The target is thiosulfate sulfurtransferase from Thorsellia.

Target sequence: MTQEFKAIGIEEARKLIEEGAVLLDIRDIQTYQMIRHANALHLTNDSVSHYLTTLEFESPILIVCYHGHSSQNVAQFFAESGFSAVFSVNGGMTAWAQLFPDDCIEGSL

Starting nanobody, numbered sequentially along the chain: EVQLVESGGGVVQPGGSLRLSCVASRITTGIFFMAWYRQTPGNQRDWLATILLNGSTDYADSVKGRFTVSRDNAKNTVYLQMNSLRPEDTALYYCRDELEGYWGQGTLVTVSS

Modelled complex:
């Protein structure tokens, strides 16, 4: 049975993270390393199988991209894979880093 | 490092069809999240269609019902079947690995009467 994802705002996403939700960032490696949510895990071609097999299907999963569009496609993929609580974050990391810069960390290039 | 090469472009009459291919090389696990874009003269690149590793697809409204994306994982190839082509579909067509951010070099499609 296929589940649907929900699109949510950044403040609701922040609350879910405080409650233990997993945050997956789907942006390319350069952008992810430049600035990212401190709790984010990076979804890449190399890591997708790992997360699909190791994350519990009941775990709340948040998907974040640049602006909130691509994350909806990936969220639907996770929901169709059996995950029961999947969310796409409206506004993406562009909005998150502007609104809540203290949630974010910077990597070096 | 993934390498992407598009092919299959050409000149076609309005109402005609073309199938584009995007071959990925230097990859062992397949490309999870692939998309097609096009760029018309004087404009930015527009998203057209997406396909994920499990075959799930999504389409821009402008091409829904006319274009179909598919994949052959054994060949590391993604296809764009374009039907009912119109002059406004004339563009340089690109595939992109959405997770890694890599673009192909593009293949030109010209639709002219």

The structures and binding outcomes described here all come from computation, and none has been measured.

## Mutant 1: I27V + L99V

These mutations shorten two greasy binder side chains, I27 in the CDR1 loop and L99 in CDR3. Neither has known contacts, because the starting design cannot be placed reliably on the target.

The mutant is predicted to bind less tightly than the start, which remains the reference, the best design so far. It has no dependable placement either, so there are no contacts to explain the drop.

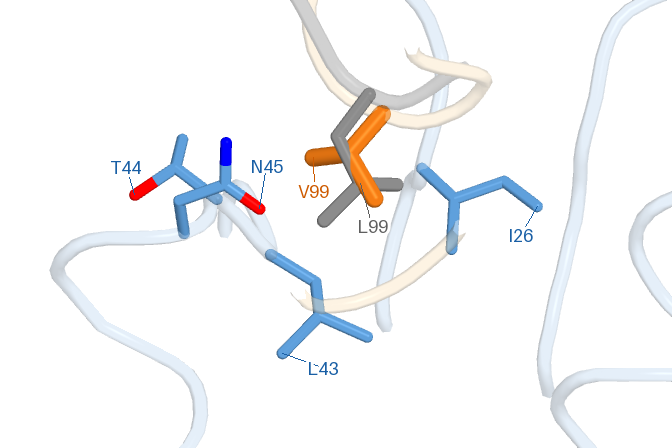
L99V near target I26, L43, T44 and N45, with the old side chain in gray, the new one in orange and target residues in blue. Each close-up shows one of several predicted models, with close polar atoms joined by dashes; the text goes by what most predictions agree on, which may be fewer bonds.

## Mutant 2: F32I + S56A

The binder's F32, in CDR1, trades its aromatic ring for a branched side chain, and S56 in CDR2 loses its hydroxyl. Their original partners are unknown.

The pair leaves the predicted hold on the target looser, and is dropped. The binding position is still unresolved, as is the cause.

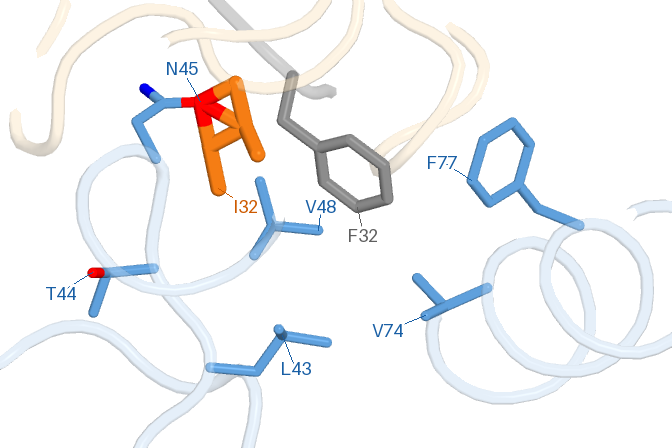
F32I with target L43, T44, N45, V48, V74 and F77.

## Mutant 3: S56K + D97N

Binder S56 gains a positive charge, while D97 in CDR3 loses a negative one. Again, there are no trustworthy contacts to start from.

Predicted binding moves downward, so the start stays the reference. Making the binder more positive in this way does not settle it on the target.

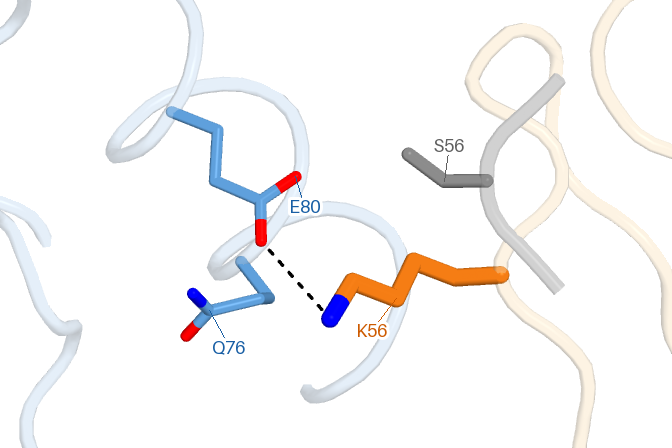
S56K with target Q76 and E80.

## Mutant 4: T29S + I31P

Both mutations are in CDR1, at positions with no established partners. Binder T29 loses a methyl group, and I31 becomes a proline.

Carrying these, the modelled complex appears far more stable, and it becomes the reference. The binder now has a credible position, with S29 brushing target N45 and D46, and P31 brushing N45. Such light contacts hardly account for so large a gain. Proline restricts the backbone and may hold CDR1 in a useful shape, though serine could contribute too.

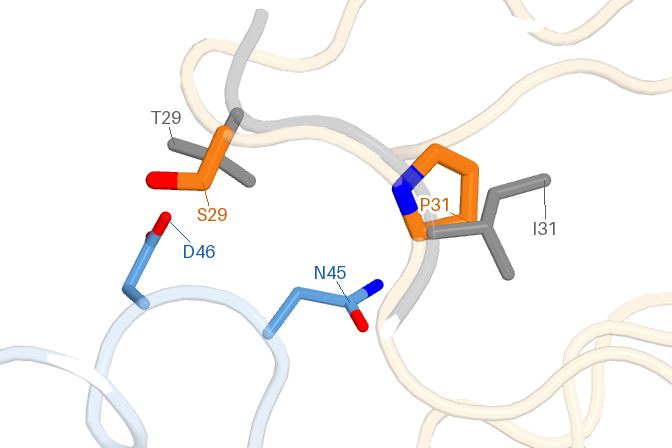
T29S + I31P with target N45 and D46.

## Mutant 5: G30P + F33M

In the binder's CDR1, flexible G30 grazes target N45, and the ring of F33 rests against target S70.

G30P + F33M probably improves binding, according to the prediction, and is carried forward. P30 still grazes N45, while M33 lightly meets target I26 and V74. The clearer gain is at binder S29, which now sits snugly against N45 and D46 and hydrogen bonds to D46. Binder I27 loses its contact with N45, and L99 loses a backbone hydrogen bond to target I29. A stiffer loop and a more pliable side chain at 33 may together let CDR1 seat better.

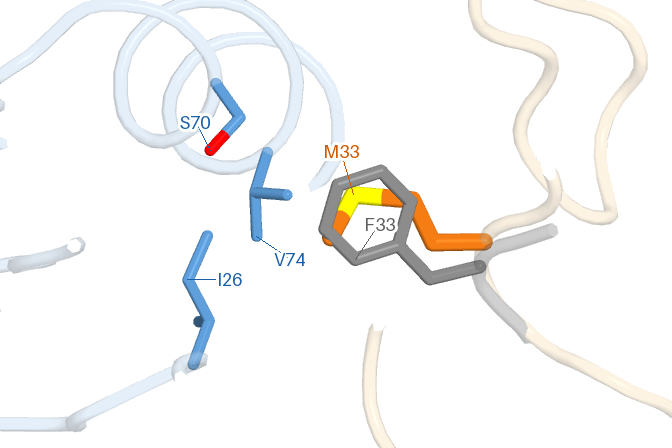
F33M with target I26, S70 and V74.

## Mutant 6: M33I + L99F

Binder M33 makes only glancing contact with target I26 and V74. L99 lies against target I26, L43 and T44.

This mutant is predicted to bind much less tightly than the reference and is discarded. F99 keeps leucine's partners and adds N45 and V74, while I33 just grazes V74. Elsewhere, binder F32 leaves target L43, L52 leaves V74, and R96 loses its salt bridge to target D28. The bulky ring may win its contacts by crowding its neighbors, although I33 could share the blame.

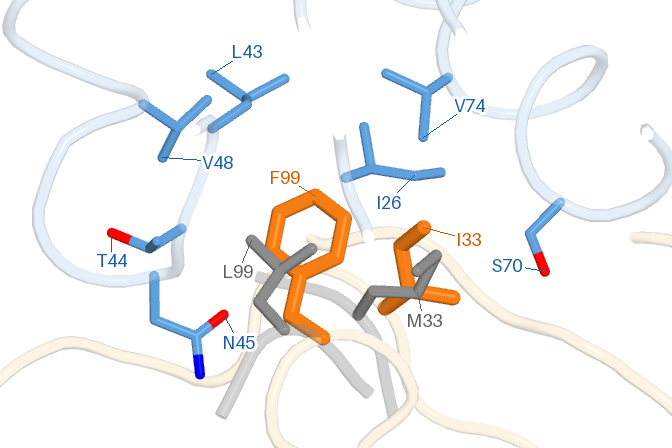
M33I + L99F with target I26, L43, T44, N45, V48, S70 and V74.

## Mutant 7: F32N + L52F

Binder F32 nestles among target L43, V48, V74 and F77, and its backbone hydrogen bonds to N45. L52, in CDR2, covers target N73, V74 and F77.

The mutations leave the predicted hold far looser, and the reference stands. The binder no longer has a reliable position. Asparagine puts a polar amide into a hydrophobic patch, and phenylalanine may be too bulky at 52. Either could be enough.

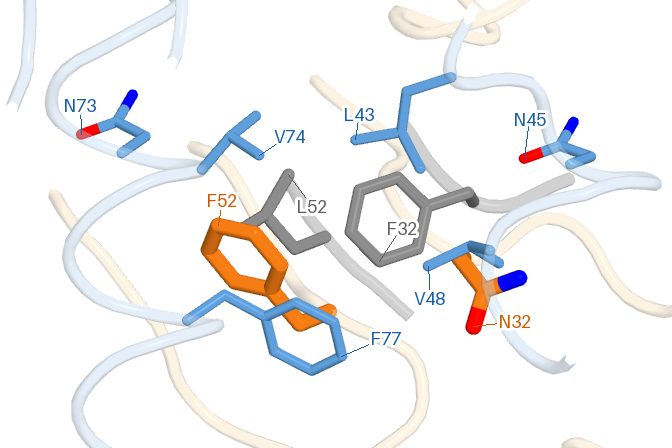
F32N + L52F with target L43, N45, V48, N73, V74 and F77.

## Mutant 8: P31T + L99I

Binder P31 skims target N45, and L99 contacts target I26, L43 and T44.

Predicted binding goes sharply downward, so neither mutation is kept. T31 still skims N45, and I99 keeps L43 and T44 but loses I26. That is a small change for such a large drop. Isoleucine branches closer to the backbone than leucine and may fit less well, while threonine may loosen CDR1.

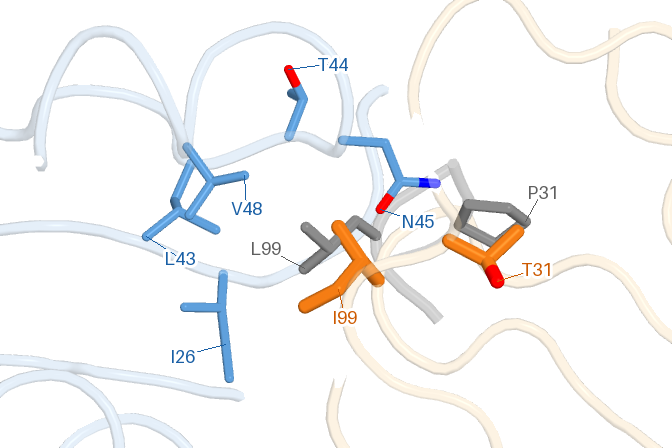
P31T + L99I with target I26, L43, T44, N45 and V48.

## Mutant 9: P31I + M33L

Binder position 31, at the edge of target N45, returns to isoleucine. M33, in light contact with target I26 and V74, becomes leucine.

With this pair, the modelled complex appears less stable than the reference, which stays. I31 grazes N45, and L33 grazes I26, N45, S70 and V74. Meanwhile binder F32 loses target L43, and L52 loses V74. Leucine may adapt less readily than methionine and nudge these neighbors, but the effect of I31 cannot be separated out.

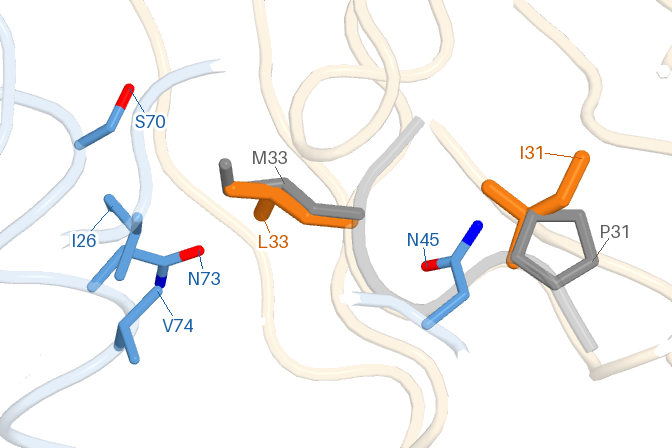
P31I + M33L with target I26, N45, S70, N73 and V74.

## Mutant 10: D97R + G101N

In the binder's CDR3, D97 hydrogen bonds to target N45, and G101 just reaches target D28.

The prediction is that D97R + G101N severely impairs binding, and it is set aside. No dependable placement survives. Arginine is much longer than aspartate and cannot accept a hydrogen bond with its side chain, so it plausibly breaks the link to N45. Asparagine may also be awkward so close to D28.

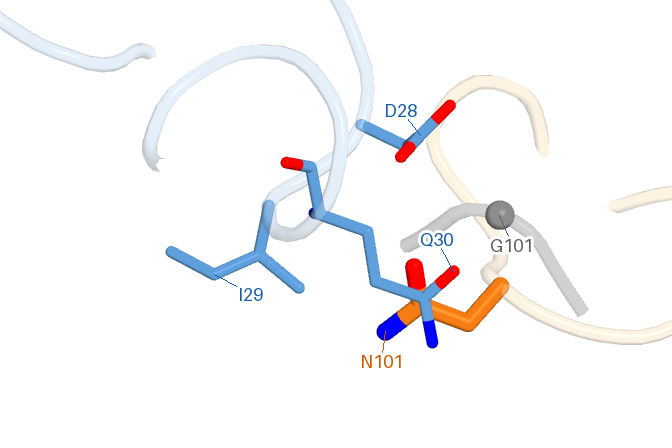
G101N laid onto the reference's pose, with target D28, I29 and Q30.

## Mutant 11: L52N + L99N

Two binder leucines become polar. L52 sits against target N73, V74 and F77, and L99 against target I26, L43 and T44.

This mutant is expected to bind far less tightly, leaving the reference unchanged. Its position on the target becomes uncertain. Asparagine is close to leucine in size, which suggests that the hydrophobic character of one or both sites matters. Burying an amide is costly unless it finds hydrogen bond partners.

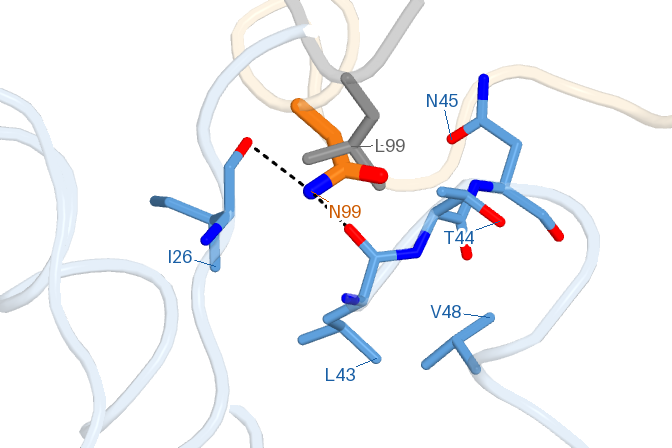
L99N with target I26, L43, T44, N45 and V48.

## Mutant 12: L52I + L99D

Binder L52, beside target N73, V74 and F77, changes only its branching. L99, beside target I26, L43 and T44, becomes an acid.

The predicted hold ends up much looser, and the pair is rejected. Again the binder cannot be placed with confidence. A charge against greasy I26 and L43 is the likelier culprit, but this does not show that isoleucine is harmless at 52.

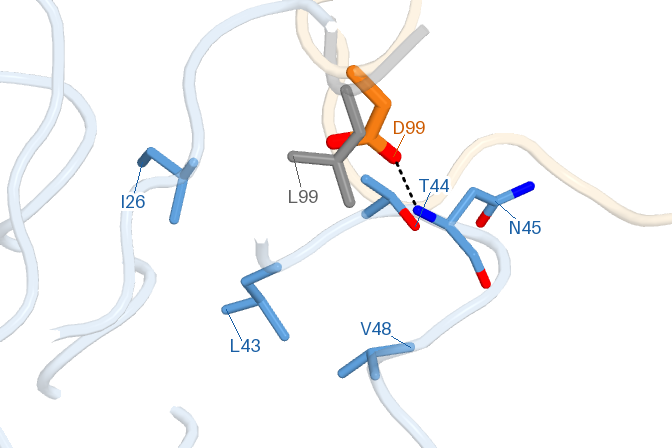
L99D with target I26, L43, T44, N45 and V48.

## Mutant 13: T28P + L52P

Prolines replace binder T28, which hydrogen bonds to target D46, and L52, which contacts target N73, V74 and F77.

The direction for predicted binding is steeply downward, and the reference is retained. P28 has no lasting contact, and P52 keeps only F77. The binder shifts: its M33 settles against target V74 and F77, and its R96 hydrogen bonds to target S70, but S29 loses its grip on N45 and D46. Proline lacks threonine's hydroxyl and leucine's reach, and the new contacts apparently cannot make up for the lost ones.

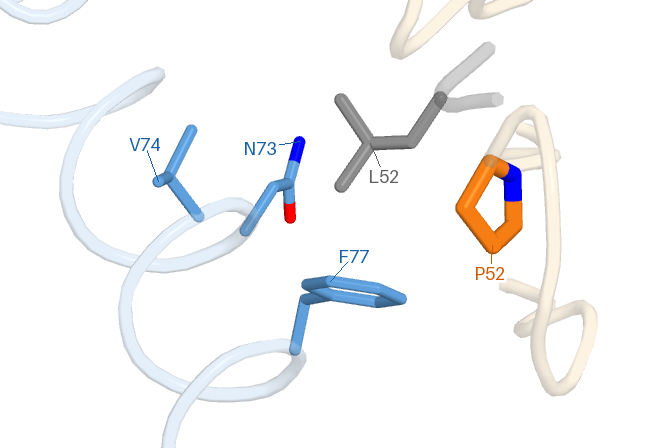
L52P with target N73, V74 and F77.

## Mutant 14: L99I + G101D

Both mutations fall in CDR3, where binder L99 meets target I26, L43 and T44, and G101 grazes target D28.

Carrying them, the modelled complex appears far less stable, so they go no further. The binding position is no longer clear. D101 would bring a negative charge close to that of D28, making repulsion plausible. However, L99I was also part of mutant 8 and may be harmful itself.

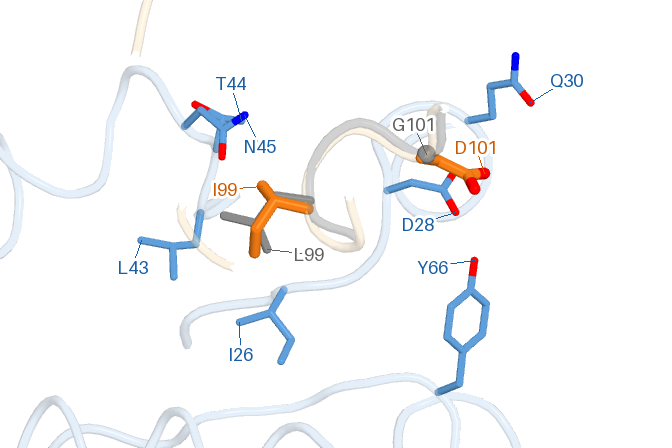
L99I + G101D laid onto the reference's pose, with target I26, D28, Q30, L43, T44, N45 and Y66.

## Mutant 15: F32L + L52M

Binder F32 contacts target L43, V48, V74 and F77, with a backbone hydrogen bond to N45. L52 shares V74 and F77 and also meets N73.

F32L + L52M is predicted to improve binding and becomes the reference. L32 gives up only L43, and M52 keeps all of leucine's partners. Binder M33 now presses against target N73 and V74, and binder N54 hydrogen bonds to target E80. These gains appear to outweigh the loss of the R96 salt bridge to target D28 and of L99's contacts with I26 and L43. Slimmer or more flexible side chains that remain hydrophobic may let CDR1 and CDR2 settle onto this target helix.

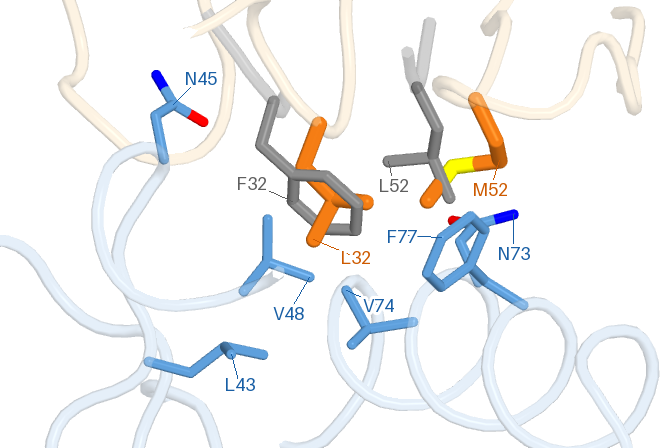
F32L + L52M with target L43, N45, V48, N73, V74 and F77.

## Mutant 16: P31V + G101A

Binder P31 brushes target N45. In the current reference, G101 has no consistent contact with the target.

This mutant is predicted to bind more tightly and takes over as the reference. V31 still brushes N45, and A101 now rests against target D28, although binder L32 and M33 both lose contact with target V74. A methyl group may fill a small gap without the polarity of the asparagine and aspartate tried earlier. The contacts do not explain why valine appears in an improved mutant when threonine and isoleucine at 31 did not.

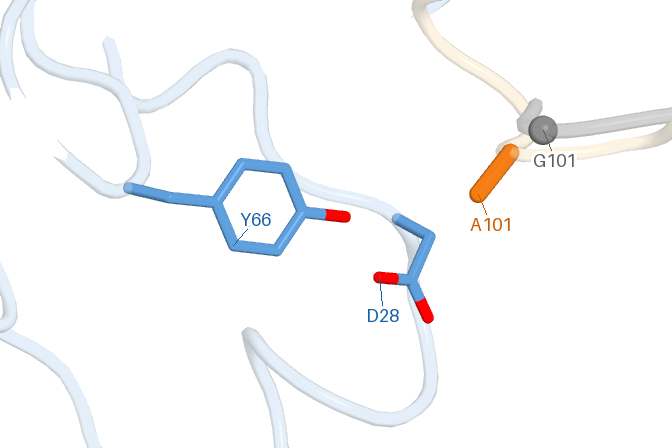
G101A with target D28 and Y66.

## Mutant 17: P30H + L53E

Binder P30 lightly touches target N45, and L53 in CDR2 lightly touches target F77.

The pair leaves the predicted hold looser and is not kept. H30 reaches target V48 and E53 still grazes F77, but binder S29 no longer sits closely against N45. Removing the proline may relax CDR1, and a charged glutamate is probably a poor neighbor for the F77 ring.

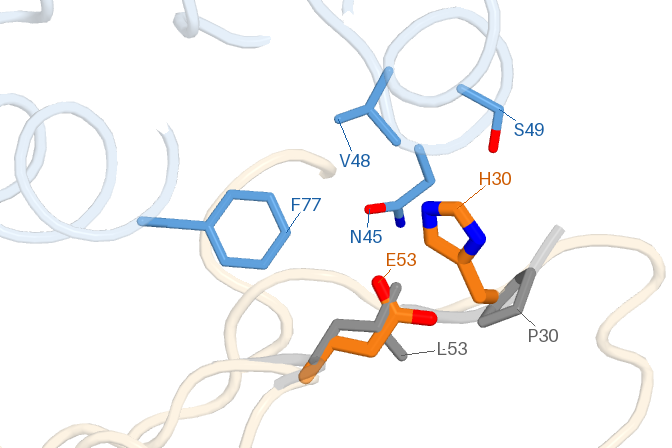
P30H + L53E with target N45, V48, S49 and F77.

## The best design

The best design overall is mutant 16, which carries T29S + G30P + I31V + F32L + F33M + L52M + G101A. It is predicted to bind far better than the start, with a confidently modelled interface.

Final sequence: EVQLVESGGGVVQPGGSLRLSCVASRITSPVLMMAWYRQTPGNQRDWLATIMLNGSTDYADSVKGRFTVSRDNAKNTVYLQMNSLRPEDTALYYCRDELEAYWGQGTLVTVSS

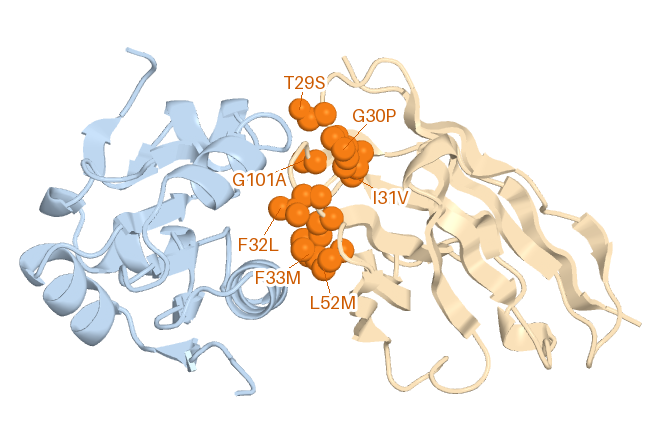
The whole final complex, with the target in pale blue, the binder in pale orange and the side chains that differ from the start as orange spheres.

## What this target wants

Every mutant changed two positions, so the preferences at any single position are inferences.

The predictions favor a hydrophobic center of moderate bulk facing the target's helices. Binder L32 meets target V48 and F77, M33 meets S70 and N73, and M52 meets N73, V74 and F77. In CDR3, they favor leucine at 99, against target L43 and T44, and a small nonpolar alanine at 101, against target D28.

Around that center, they favor hydrogen bonding groups. Binder T28 and S29 use small hydroxyl side chains to engage target D46, while D97 and the backbone of L32 engage target N45. In CDR2, binder N54 and S56 bond to target E80, and D58 bonds to target N73. Proline at 30 may help shape CDR1, though no clear rule emerges at 31.

The predictions argue against polar residues at 32, 52 and 99, an aromatic ring at 52 or 99, proline at 28 or 52, arginine at 97, and an acid or amide at 101. Even conservative swaps call for caution, since every mutant that replaced L99 or M33 is predicted to bind worse.